# Fitting a nanobody to the helices of a phage tail assembly chaperone

The surface this nanobody covers is built largely from helices, where charged glutamate and lysine side chains lie among tyrosine, methionine, leucine and isoleucine. It belongs to a phage tail assembly chaperone from Bacillus, and the sequence shown may be a single domain of that protein.

Target sequence: MAVIKIDLERPVQQFELGGKVFEVGYDDESLKKYEKVYLKMKNAYEKYEKLGLSATEKQMQESENKMRDLVTELIELYFGKGSFEHVYEASGKSILNVQKVATFVIKTLNEKGAADLKDKANHYLKK

Starting nanobody: EVQLLESGGGEVQPGGSLRLSCAASGFTIGIDFMSWYRQAPGKQREWVSVITRYGSTGHAESVKGRFTISRDNAKNTLYLQMSSLRAEDTAVYYCAKNQEPFPFFNDEDSAYWGQGTLVTVKP

The predicted pose of the binder on its target:
């Protein structure tokens, strides 16, 4: 009776930003955590868009603070606690650029996850 | 090729319920983010709901508690269960597969869309 060893790469992706390399996991548990924060950001963005011209300065400020808090939470889930300051500095002290970094990371991880599942499905189909 | 076919629309009285379906082909529905959008006459298309790869869901505030997105991976089909329908829910409902995994700015430009199914809630 032969034992067949199956070796798979660890589900991690490296990103370099501002001279530092970060290892970001895309295992199921990690992706689930990222997705939950990202859904909060989607809802916050929807509310921000609906504020329109009638919004008070306080309403706009509260919405912007909420978006910043969520982006910070997501960045630190990706790159580790305390990483926001480095990412903010590397992004030119622009919260909009930090949002683009967060988007790029999620987009990259989802593409890798989708490719891995597709490859496994094709393997079963080919026999 | 990616194809999305919505069905289940129709006319309903206020307070009624409908279940929309979106049959997908050309990809495996459970490995992508899937969304529902709607467009009322004369208005911009708006996001309604999303389900993620691992089953987390989000709903627009205007439909939260009344609409529930779900999927059946074995049938490769996305659903939107709508209840407590109101006249403001009258719209063409679209199923979408996002090429981008999360909706950020202009994510609608990178999605595949179905042809839509009309939901009419009578006054």
């Amino acid at each position: 009776m032969a034992v067949i060893k199956i070796d798979l790469e660890r589900p991690v992706q490296q990103f370099e930003l501002g001279g530092k390399v970060f290892e970001v996991g895309y295992d199921d548990e990690s992706l689930k955590k990222y997705e939950k924060v990202y859904l909060k950001m989607k809802n916050a963005y929807e509310k921000y868009e609906k504020l329109g011209l009638s919004a008070t300065e306080k309403q706009m400020q509260e919405s912007e603070n909420k978006m910043r808090d969520l982006v910070t939470e997501l960045i630190e889930l990706y790159f580790g606690k305390g990483s926001f300051e480095h990412v903010y500095e590397a992004s030119g002290k622009s919260i909009l650029n930090v949002q683009k970094v967060a988007t790029f990371v999620i987009k990259t991880l989802n593409e890798k996850g989708a490719a891995d599942l597709k490859d496994k499905a094709n393997h079963y189909l080919k026999k | 090729e990616v194809q999305l076919l919505e069905s289940g629309g129709g006319e309903v009285q206020p307070g009624g319920s409908l279940r929309l379906s979106c049959a997908a082909s050309g990809f495996t529905i459970g490995i992508d983010f899937m969304s529902w959008y709607r467009q009322a006459p004369g208005k911009q298309r708006e996001w309604v709901s999303v389900i993620t790869r691992y089953g987390s869901t989000g709903h627009a505030e205007s439909v939260k508690g009344r609409f529930t997105i779900s999927r059946d991976n074995a049938k490769n089909t996305l659903y939107l269960q709508m209840s407590s329908l109101r006249a403001e829910d009258t719209a063409v409902y679209y199923c979408a597969k996002n090429q981008e995994p999360f909706p950020f700015f202009n994510d609608e430009d990178s999605a595949y869309w179905g042809q839509g199914t009309l939901v009419t809630v009578k006054p």

Residues are numbered sequentially along each chain, without an antibody numbering scheme. At the start, the binder's CDR2 loop lies against the target between Asp28 and Leu39, with CDR1 alongside. CDR3 bridges target Tyr38 and a second helical stretch around Ile106, while the binder's framework meets target Lys42, Glu46 and Lys50.

Every structure and every verdict on binding here comes from computation, not experiment. Each design is made from the best design so far and compared with it, and its mutations are carried forward only if it ranks higher.

## CDR1 and CDR2 around target Glu35

The first design makes Phe33→His in CDR1, where the phenylalanine rests against target Glu35. Predicted affinity is lower, and the mutation is dropped. The variant cannot be placed reliably on the target, so its contacts are unknown. One possibility is that the smaller, more polar ring is a poor substitute for a broad nonpolar face.

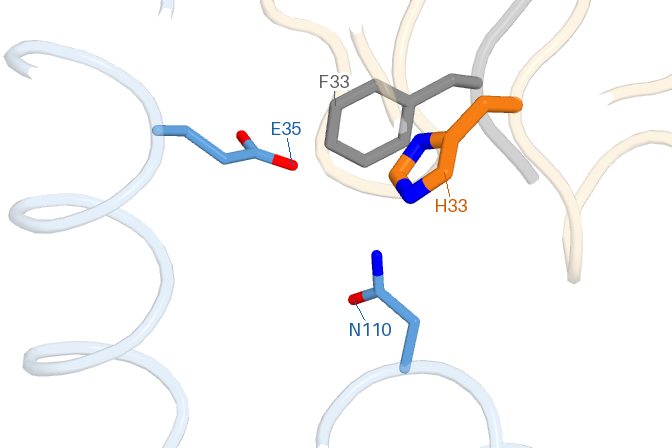
Binder Phe33→His, with the old side chain in gray, the new one in orange, and target Glu35 and Asn110 in blue. Each close-up shows one of several predicted models, with close polar atoms joined by dashes; only those that persist from model to model count as bonds in the text.

In CDR2, Tyr54→Asn replaces a residue that hydrogen-bonds to target Asp28 and lies across Asp28, Leu31 and Glu35. The modelled interface deteriorates, so tyrosine stays. No dependable binding geometry emerges for this design, which leaves the cause open.

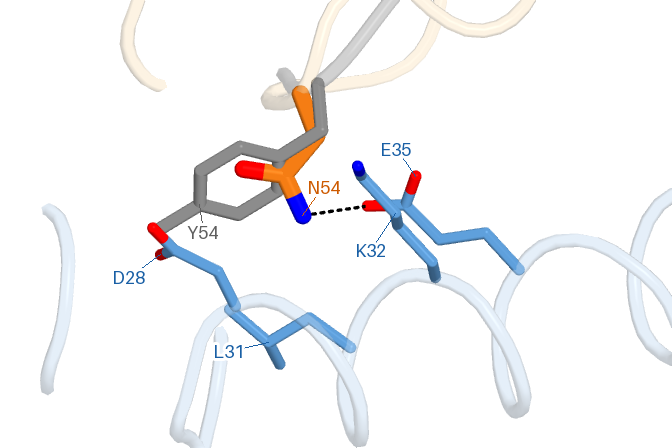
Binder Tyr54→Asn beside target Asp28, Leu31, Lys32 and Glu35.

Thr52→His alters a nearby CDR2 residue that forms a hydrogen bond with target Glu35 and touches both Glu35 and Leu39. This design has lower predicted affinity than the start and is set aside. Its position on the target is uncertain, but histidine may be too bulky for a place occupied by a short, hydroxyl-bearing side chain.

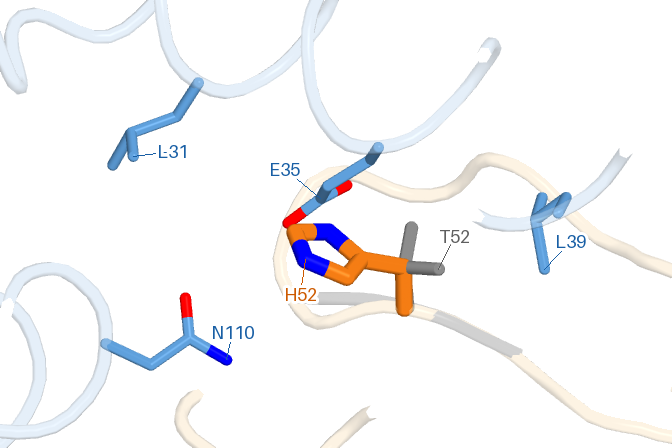
Binder Thr52→His, with the variant overlaid on the earlier design's pose, near target Leu31, Glu35, Leu39 and Asn110.

Tyr54→His puts a different ring in place of the tyrosine that spans target Asp28, Leu31 and Glu35. Predicted affinity is about the same, and the start remains the best design so far. Histidine gives up Asp28, hydrogen-bonds to Glu35 and lies against Leu31, Lys32 and Glu35. The binder also moves, trading some CDR3 contacts for others, so gains and losses may roughly cancel.

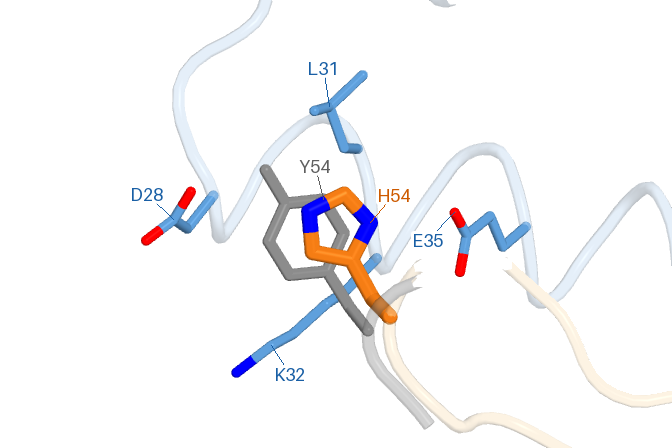
Binder Tyr54→His with target Asp28, Leu31, Lys32 and Glu35.

## CDR3 between target Tyr38 and Ile106

Phe102→Asn exchanges a large CDR3 ring, in contact with target Glu35, Tyr38 and Ile106, for a small polar amide. The modelled interface improves greatly, and this becomes the best design so far.

The asparagine itself only grazes target Tyr38, Thr103 and Ile106, but the binder settles into a new position. Its Pro101 now meets target Tyr38, its Pro103 meets Met41, and its Arg53 gains a backbone hydrogen bond with Glu35. Contacts from binder Pro101 to target Asn110 and from binder Phe105 to target Tyr45 disappear. Removing the ring probably lets the neighboring residues fit more closely, which suggests that a side chain can be well packed and still hold its loop in an unfavorable place.

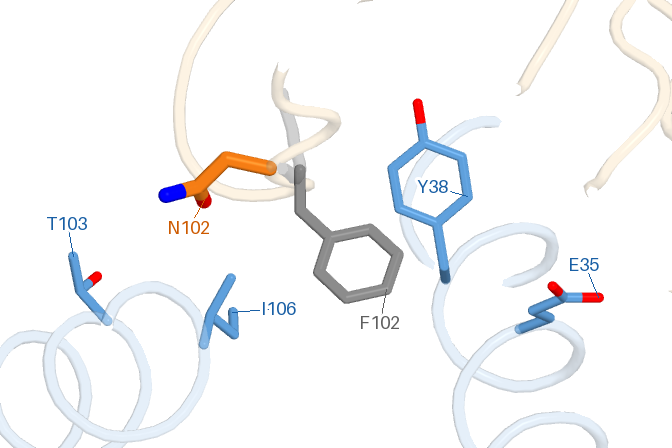
Binder Phe102→Asn among target Glu35, Tyr38, Thr103 and Ile106.

## CDR2 along the helix from Asp28 to Asn43

With binder Asn102 in place, the next mutation is Tyr54→Ser. The tyrosine now covers target Asp28, Leu31, Lys32 and Glu35, with a hydrogen bond to Asp28 and a backbone hydrogen bond with Glu35. Predicted affinity hardly changes, and serine is not adopted. It keeps the Lys32 contact and the backbone bond while adding another hydrogen bond to Glu35, which may offset the lost ring.

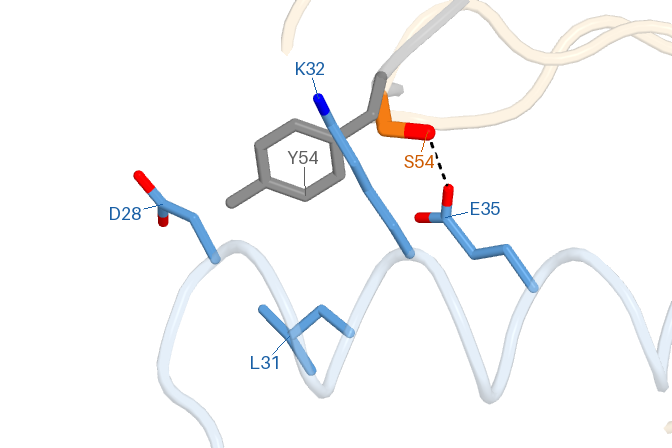
Binder Tyr54→Ser facing target Asp28, Leu31, Lys32 and Glu35.

Another design pairs Tyr54→Ser with His59→Tyr, changing both that tyrosine and a CDR2 histidine that only brushes target Asn43. The modelled interface holds level, so neither mutation is kept. Serine makes the same contacts as it does alone, and binder Tyr59 engages Asn43 as faintly as histidine does.

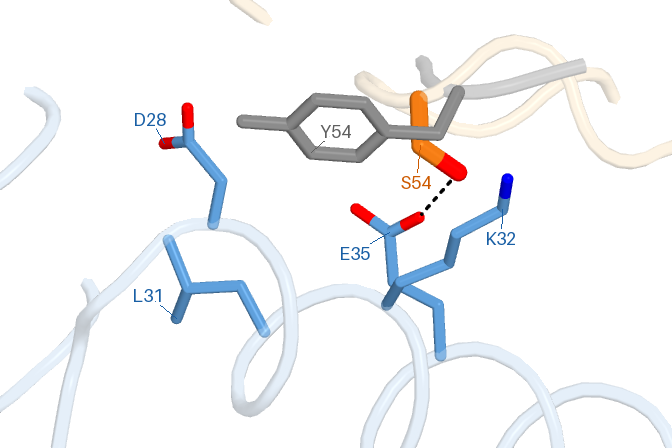
The Tyr54→Ser mutation of the paired design, with target Asp28, Leu31, Lys32 and Glu35.

His59→Tyr alone tests the glancing contact with target Asn43 while binder Tyr54 stays put. Again predicted affinity is essentially unchanged, and histidine is retained. The larger ring still only skims Asn43, suggesting that this position lies too far out for the exchange to matter.

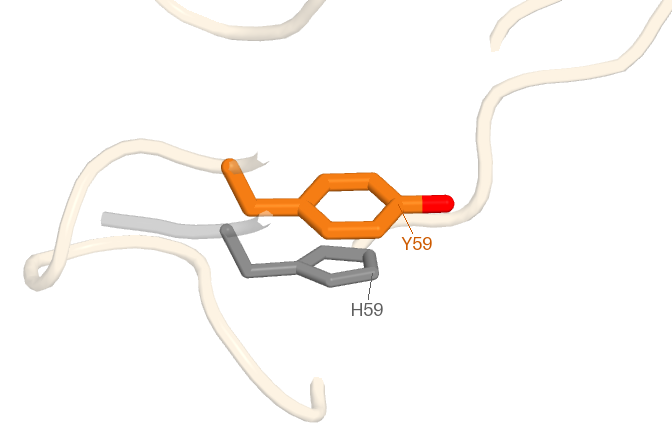
Binder His59→Tyr, with no target residue close enough to be drawn.

Ser56→Leu lengthens a CDR2 side chain that scarcely reaches target Glu35, Lys36 and Leu39. Predicted affinity is higher, and Leu56 joins Asn102 in the best design so far. Leucine sits against all of those target residues, probably filling space that serine leaves open. Although glutamate and lysine have charged tips, their hydrocarbon stems can combine with a neighboring leucine to form a nonpolar patch.

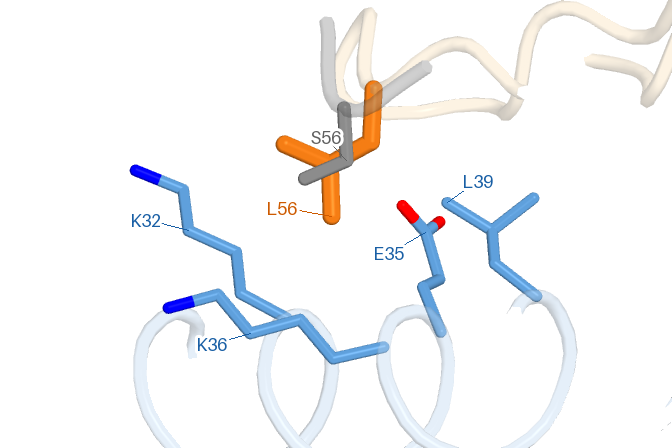
Binder Ser56→Leu next to target Lys32, Glu35, Lys36 and Leu39.

## CDR3 and the surface around target Met41 and Thr103

Two CDR3 mutations come together in Asn98→Leu and Phe105→Leu. The asparagine has no consistent contact with the target, while the phenylalanine leans on target Thr103. The modelled interface improves, and both leucines are carried forward. Binder Leu98 lightly touches target Tyr38, and binder Leu105 just reaches target Lys107. Such slight contacts do not explain the gain, and neither mutation can be credited separately.

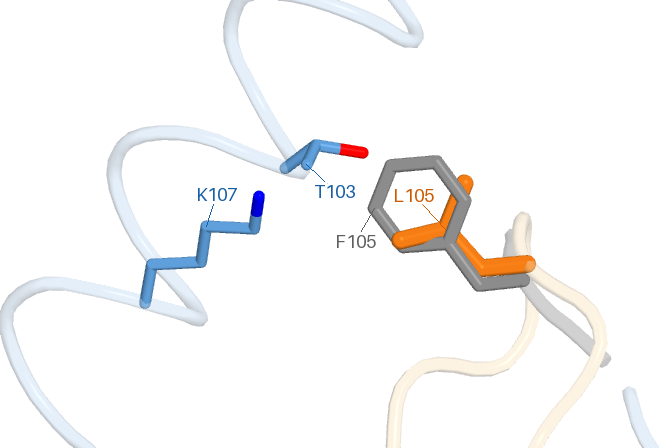
The Phe105→Leu mutation of the paired design, with target Thr103 and Lys107.

Phe104→Leu shrinks a CDR3 residue that by now nestles among target Met41, Val71, Leu74, Gln99, Ala102 and Ile106. Little happens to predicted affinity, and phenylalanine stays. Leucine retains only the Met41 contact, so the contacts do not account for the even result. A residue can look like an anchor without the predictions depending on its full size.

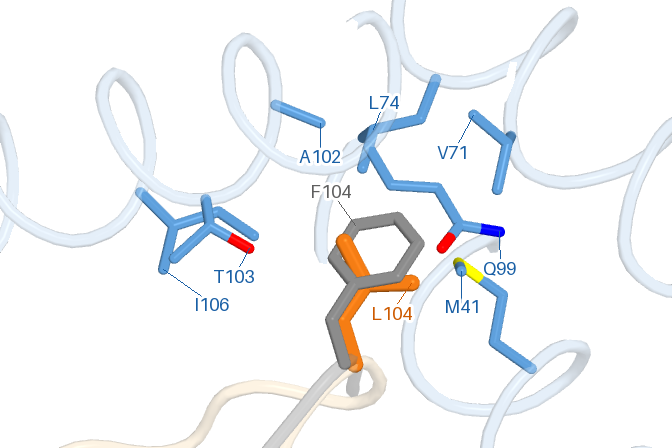
Binder Phe104→Leu amid target Met41, Val71, Leu74, Gln99, Ala102, Thr103 and Ile106.

## CDR2 against target Glu35 and Leu39

Thr52→Tyr keeps a hydroxyl group but mounts it on a long aromatic side chain, where threonine hydrogen-bonds to target Glu35 and contacts Glu35 and Leu39. The modelled interface deteriorates sharply, and the mutation is rejected. Tyrosine still touches both residues but loses the hydrogen bond. The binder shifts, parting its Phe33 from target Glu35 and Tyr38 and breaking the backbone hydrogen bond between its Glu61 and target Glu46. Together with the histidine result, this suggests that position 52 has little room for a ring.

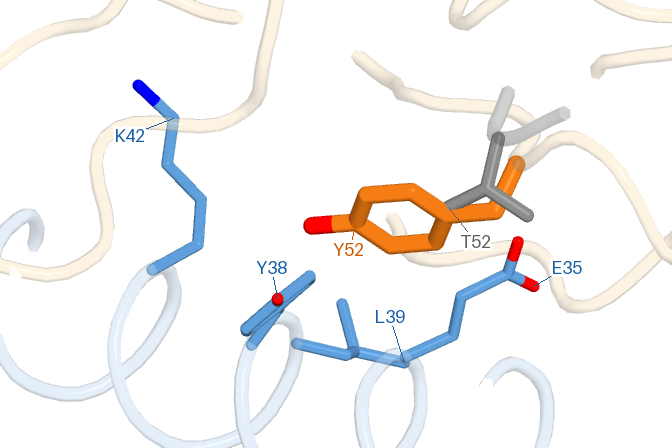
Binder Thr52→Tyr with target Glu35, Tyr38, Leu39 and Lys42.

Arg53→Gly removes the side chain from a CDR2 residue whose link to the target is a backbone hydrogen bond with Glu35. Predicted affinity is far lower, so arginine remains. The bond survives, yet the binder moves: its Pro101 and Pro103 leave target Tyr38, and its Glu61 loses the bond with Glu46. CDR1 instead picks up target Ile106, Asn110 and Ala114. Glycine allows many more backbone conformations and may loosen a loop that positions the rest of the interface.

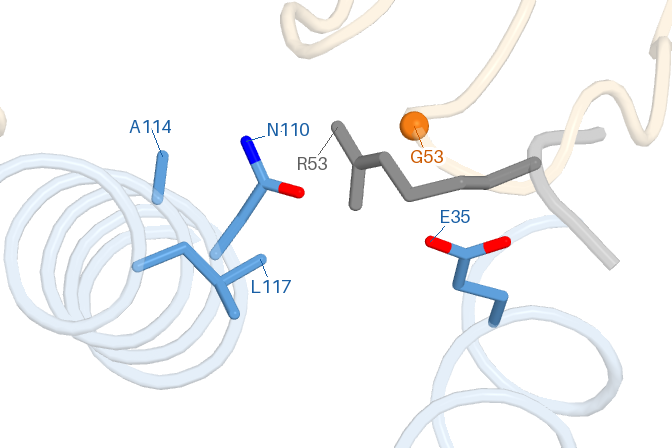
Binder Arg53→Gly near target Glu35, Asn110, Ala114 and Leu117.

Leu56→Trp and Thr57→Ser are made together in CDR2. The leucine lies on target Glu35, Lys36 and Leu39, and the threonine makes marginal contact with Leu39. The pair gives lower predicted affinity and is discarded. Tryptophan keeps the leucine's partners and adds a hydrogen bond to the backbone of target Lys32, while serine still grazes Leu39. Farther away, binder Ser62 loses its hydrogen bond to target Lys50. Added bulk at 56 or the missing methyl group at 57 could be responsible, and this design cannot distinguish them.

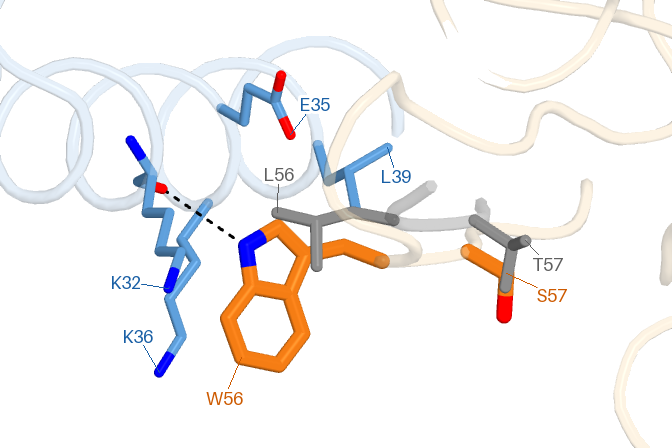
Binder Leu56→Trp and Thr57→Ser beside target Lys32, Glu35, Lys36 and Leu39.

## The base of CDR3 and the surrounding loops

Lys97→Gly changes a residue at the start of CDR3 that makes no lasting contact with the target. The modelled interface deteriorates markedly, and lysine is kept. Glycine makes no lasting contact either, but the binder changes position, its Pro101 and Pro103 come off target Tyr38, and its Ser62 loses the bond to Lys50. The lysine may support the shape of CDR3 from within the nanobody.

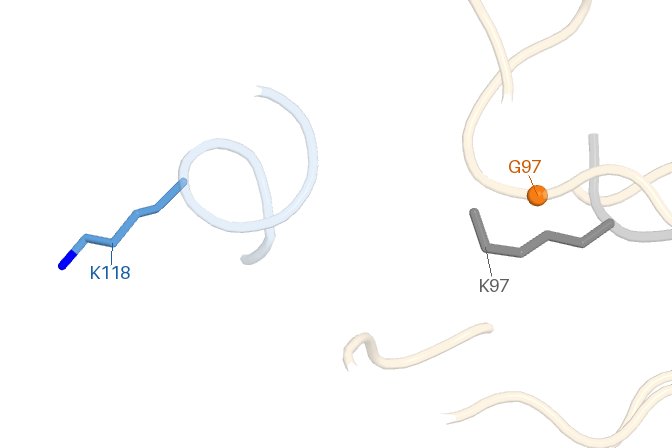
Binder Lys97→Gly with target Lys118.

In CDR1, Phe33→Leu replaces the ring that now rests on target Glu35 and Tyr38. Much lower predicted affinity follows, and the best design so far stands. Leucine finds no stable target contact, the binder shifts, and the bond from binder Ser62 to target Lys50 is lost. Since histidine also fares worse here, the position seems to need phenylalanine's combination of size, flatness and nonpolar character.

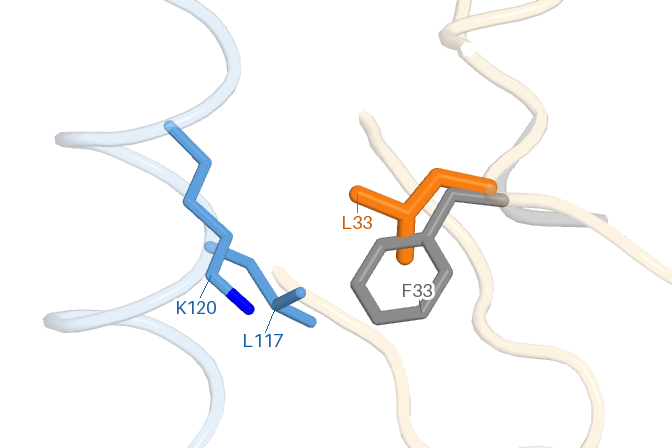
Binder Phe33→Leu, with the old binder overlaid on the new pose, near target Leu117 and Lys120.

Tyr54→Asn and Phe104→Tyr alter CDR2 and CDR3 at once. Binder Tyr54 covers target Asp28, Leu31, Lys32 and Glu35, hydrogen-bonding with the acidic pair, while binder Phe104 occupies the mostly nonpolar pocket around target Met41, Val71 and Leu74. The modelled interface deteriorates, and neither mutation is carried forward.

Asn54 touches target Lys32 and Glu35 and hydrogen-bonds to Glu35, whereas Tyr104 is out of the pocket and only brushes target Lys100. The shifted binder gains contacts with target Asn43, Ile106 and Asn110, but its Arg53 and Glu61 lose their backbone hydrogen bonds and its Leu56 leaves target Leu39. Burying a hydroxyl in the pocket may be costly, but Tyr54→Asn alone also lowers predicted affinity in the starting design, so the loss cannot be assigned to position 104.

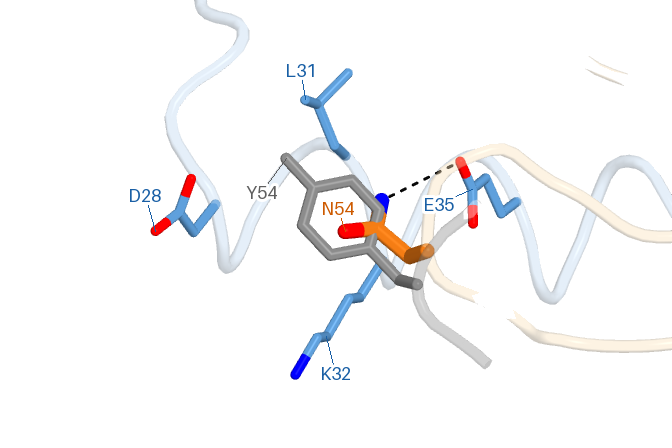
The Tyr54→Asn mutation of the paired design, with target Asp28, Leu31, Lys32 and Glu35.

Ile31→Ser changes a CDR1 residue that touches target Leu117 in the starting design but has no persistent partner in the best design so far. Predicted affinity stays about level, and isoleucine is retained. Serine likewise has no regular partner, which may explain the tolerance, although binder Leu56 loses its contact with target Leu39.

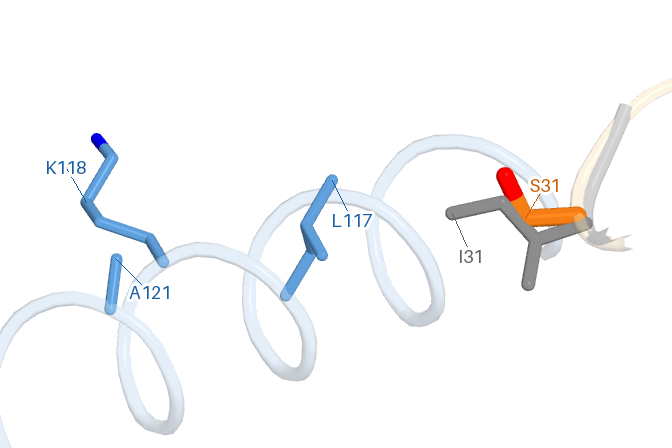
Binder Ile31→Ser near target Leu117, Lys118 and Ala121.

## The whole interface

The best design overall carries Ser56→Leu, Asn98→Leu, Phe102→Asn and Phe105→Leu. Its predicted affinity is far higher than that of the start, and its interface is modelled with confidence.

Final nanobody: EVQLLESGGGEVQPGGSLRLSCAASGFTIGIDFMSWYRQAPGKQREWVSVITRYGLTGHAESVKGRFTISRDNAKNTLYLQMSSLRAEDTAVYYCAKLQEPNPFLNDEDSAYWGQGTLVTVKP

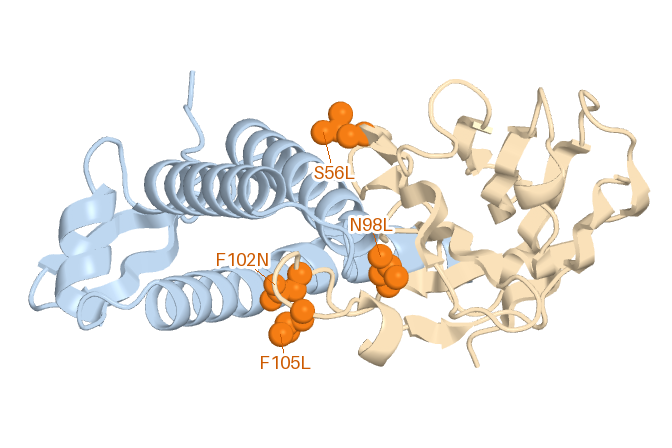
The whole final complex, with the target in pale blue, the binder in pale orange, and side chains that differ from the start as orange spheres.

The predictions favor a binder that fits closely around target Glu35, Tyr38 and Leu39. On the binder, that means phenylalanine at 33, a compact hydrogen-bonding threonine at 52 and a medium-sized nonpolar leucine at 56. Position 54 accepts tyrosine, histidine or serine, although both designs with asparagine there fare worse. The exchanges tried at 31 and 59 matter little.

In CDR3, the predictions prefer the small asparagine to phenylalanine at 102, with binder Pro101 and Pro103 lying on target Tyr38, and they favor the leucines at 98 and 105 as a pair. A nonpolar side chain suits 104, where phenylalanine and leucine do about equally well. Polar contacts complete the modelled interface, though no mutation tests them directly: binder Asp107 hydrogen-bonds to target Tyr38 and forms a salt bridge with Lys42, while framework Tyr37, Glu61 and Ser62 hydrogen-bond with target Lys42, Glu46 and Lys50, respectively.

The changes to avoid in the binder, according to the predictions, are bulky rings at 52, histidine or leucine at 33, tryptophan at 56 combined with serine at 57, and glycine at 53 or 97, where side chains with little direct target contact appear to help hold the loops in place.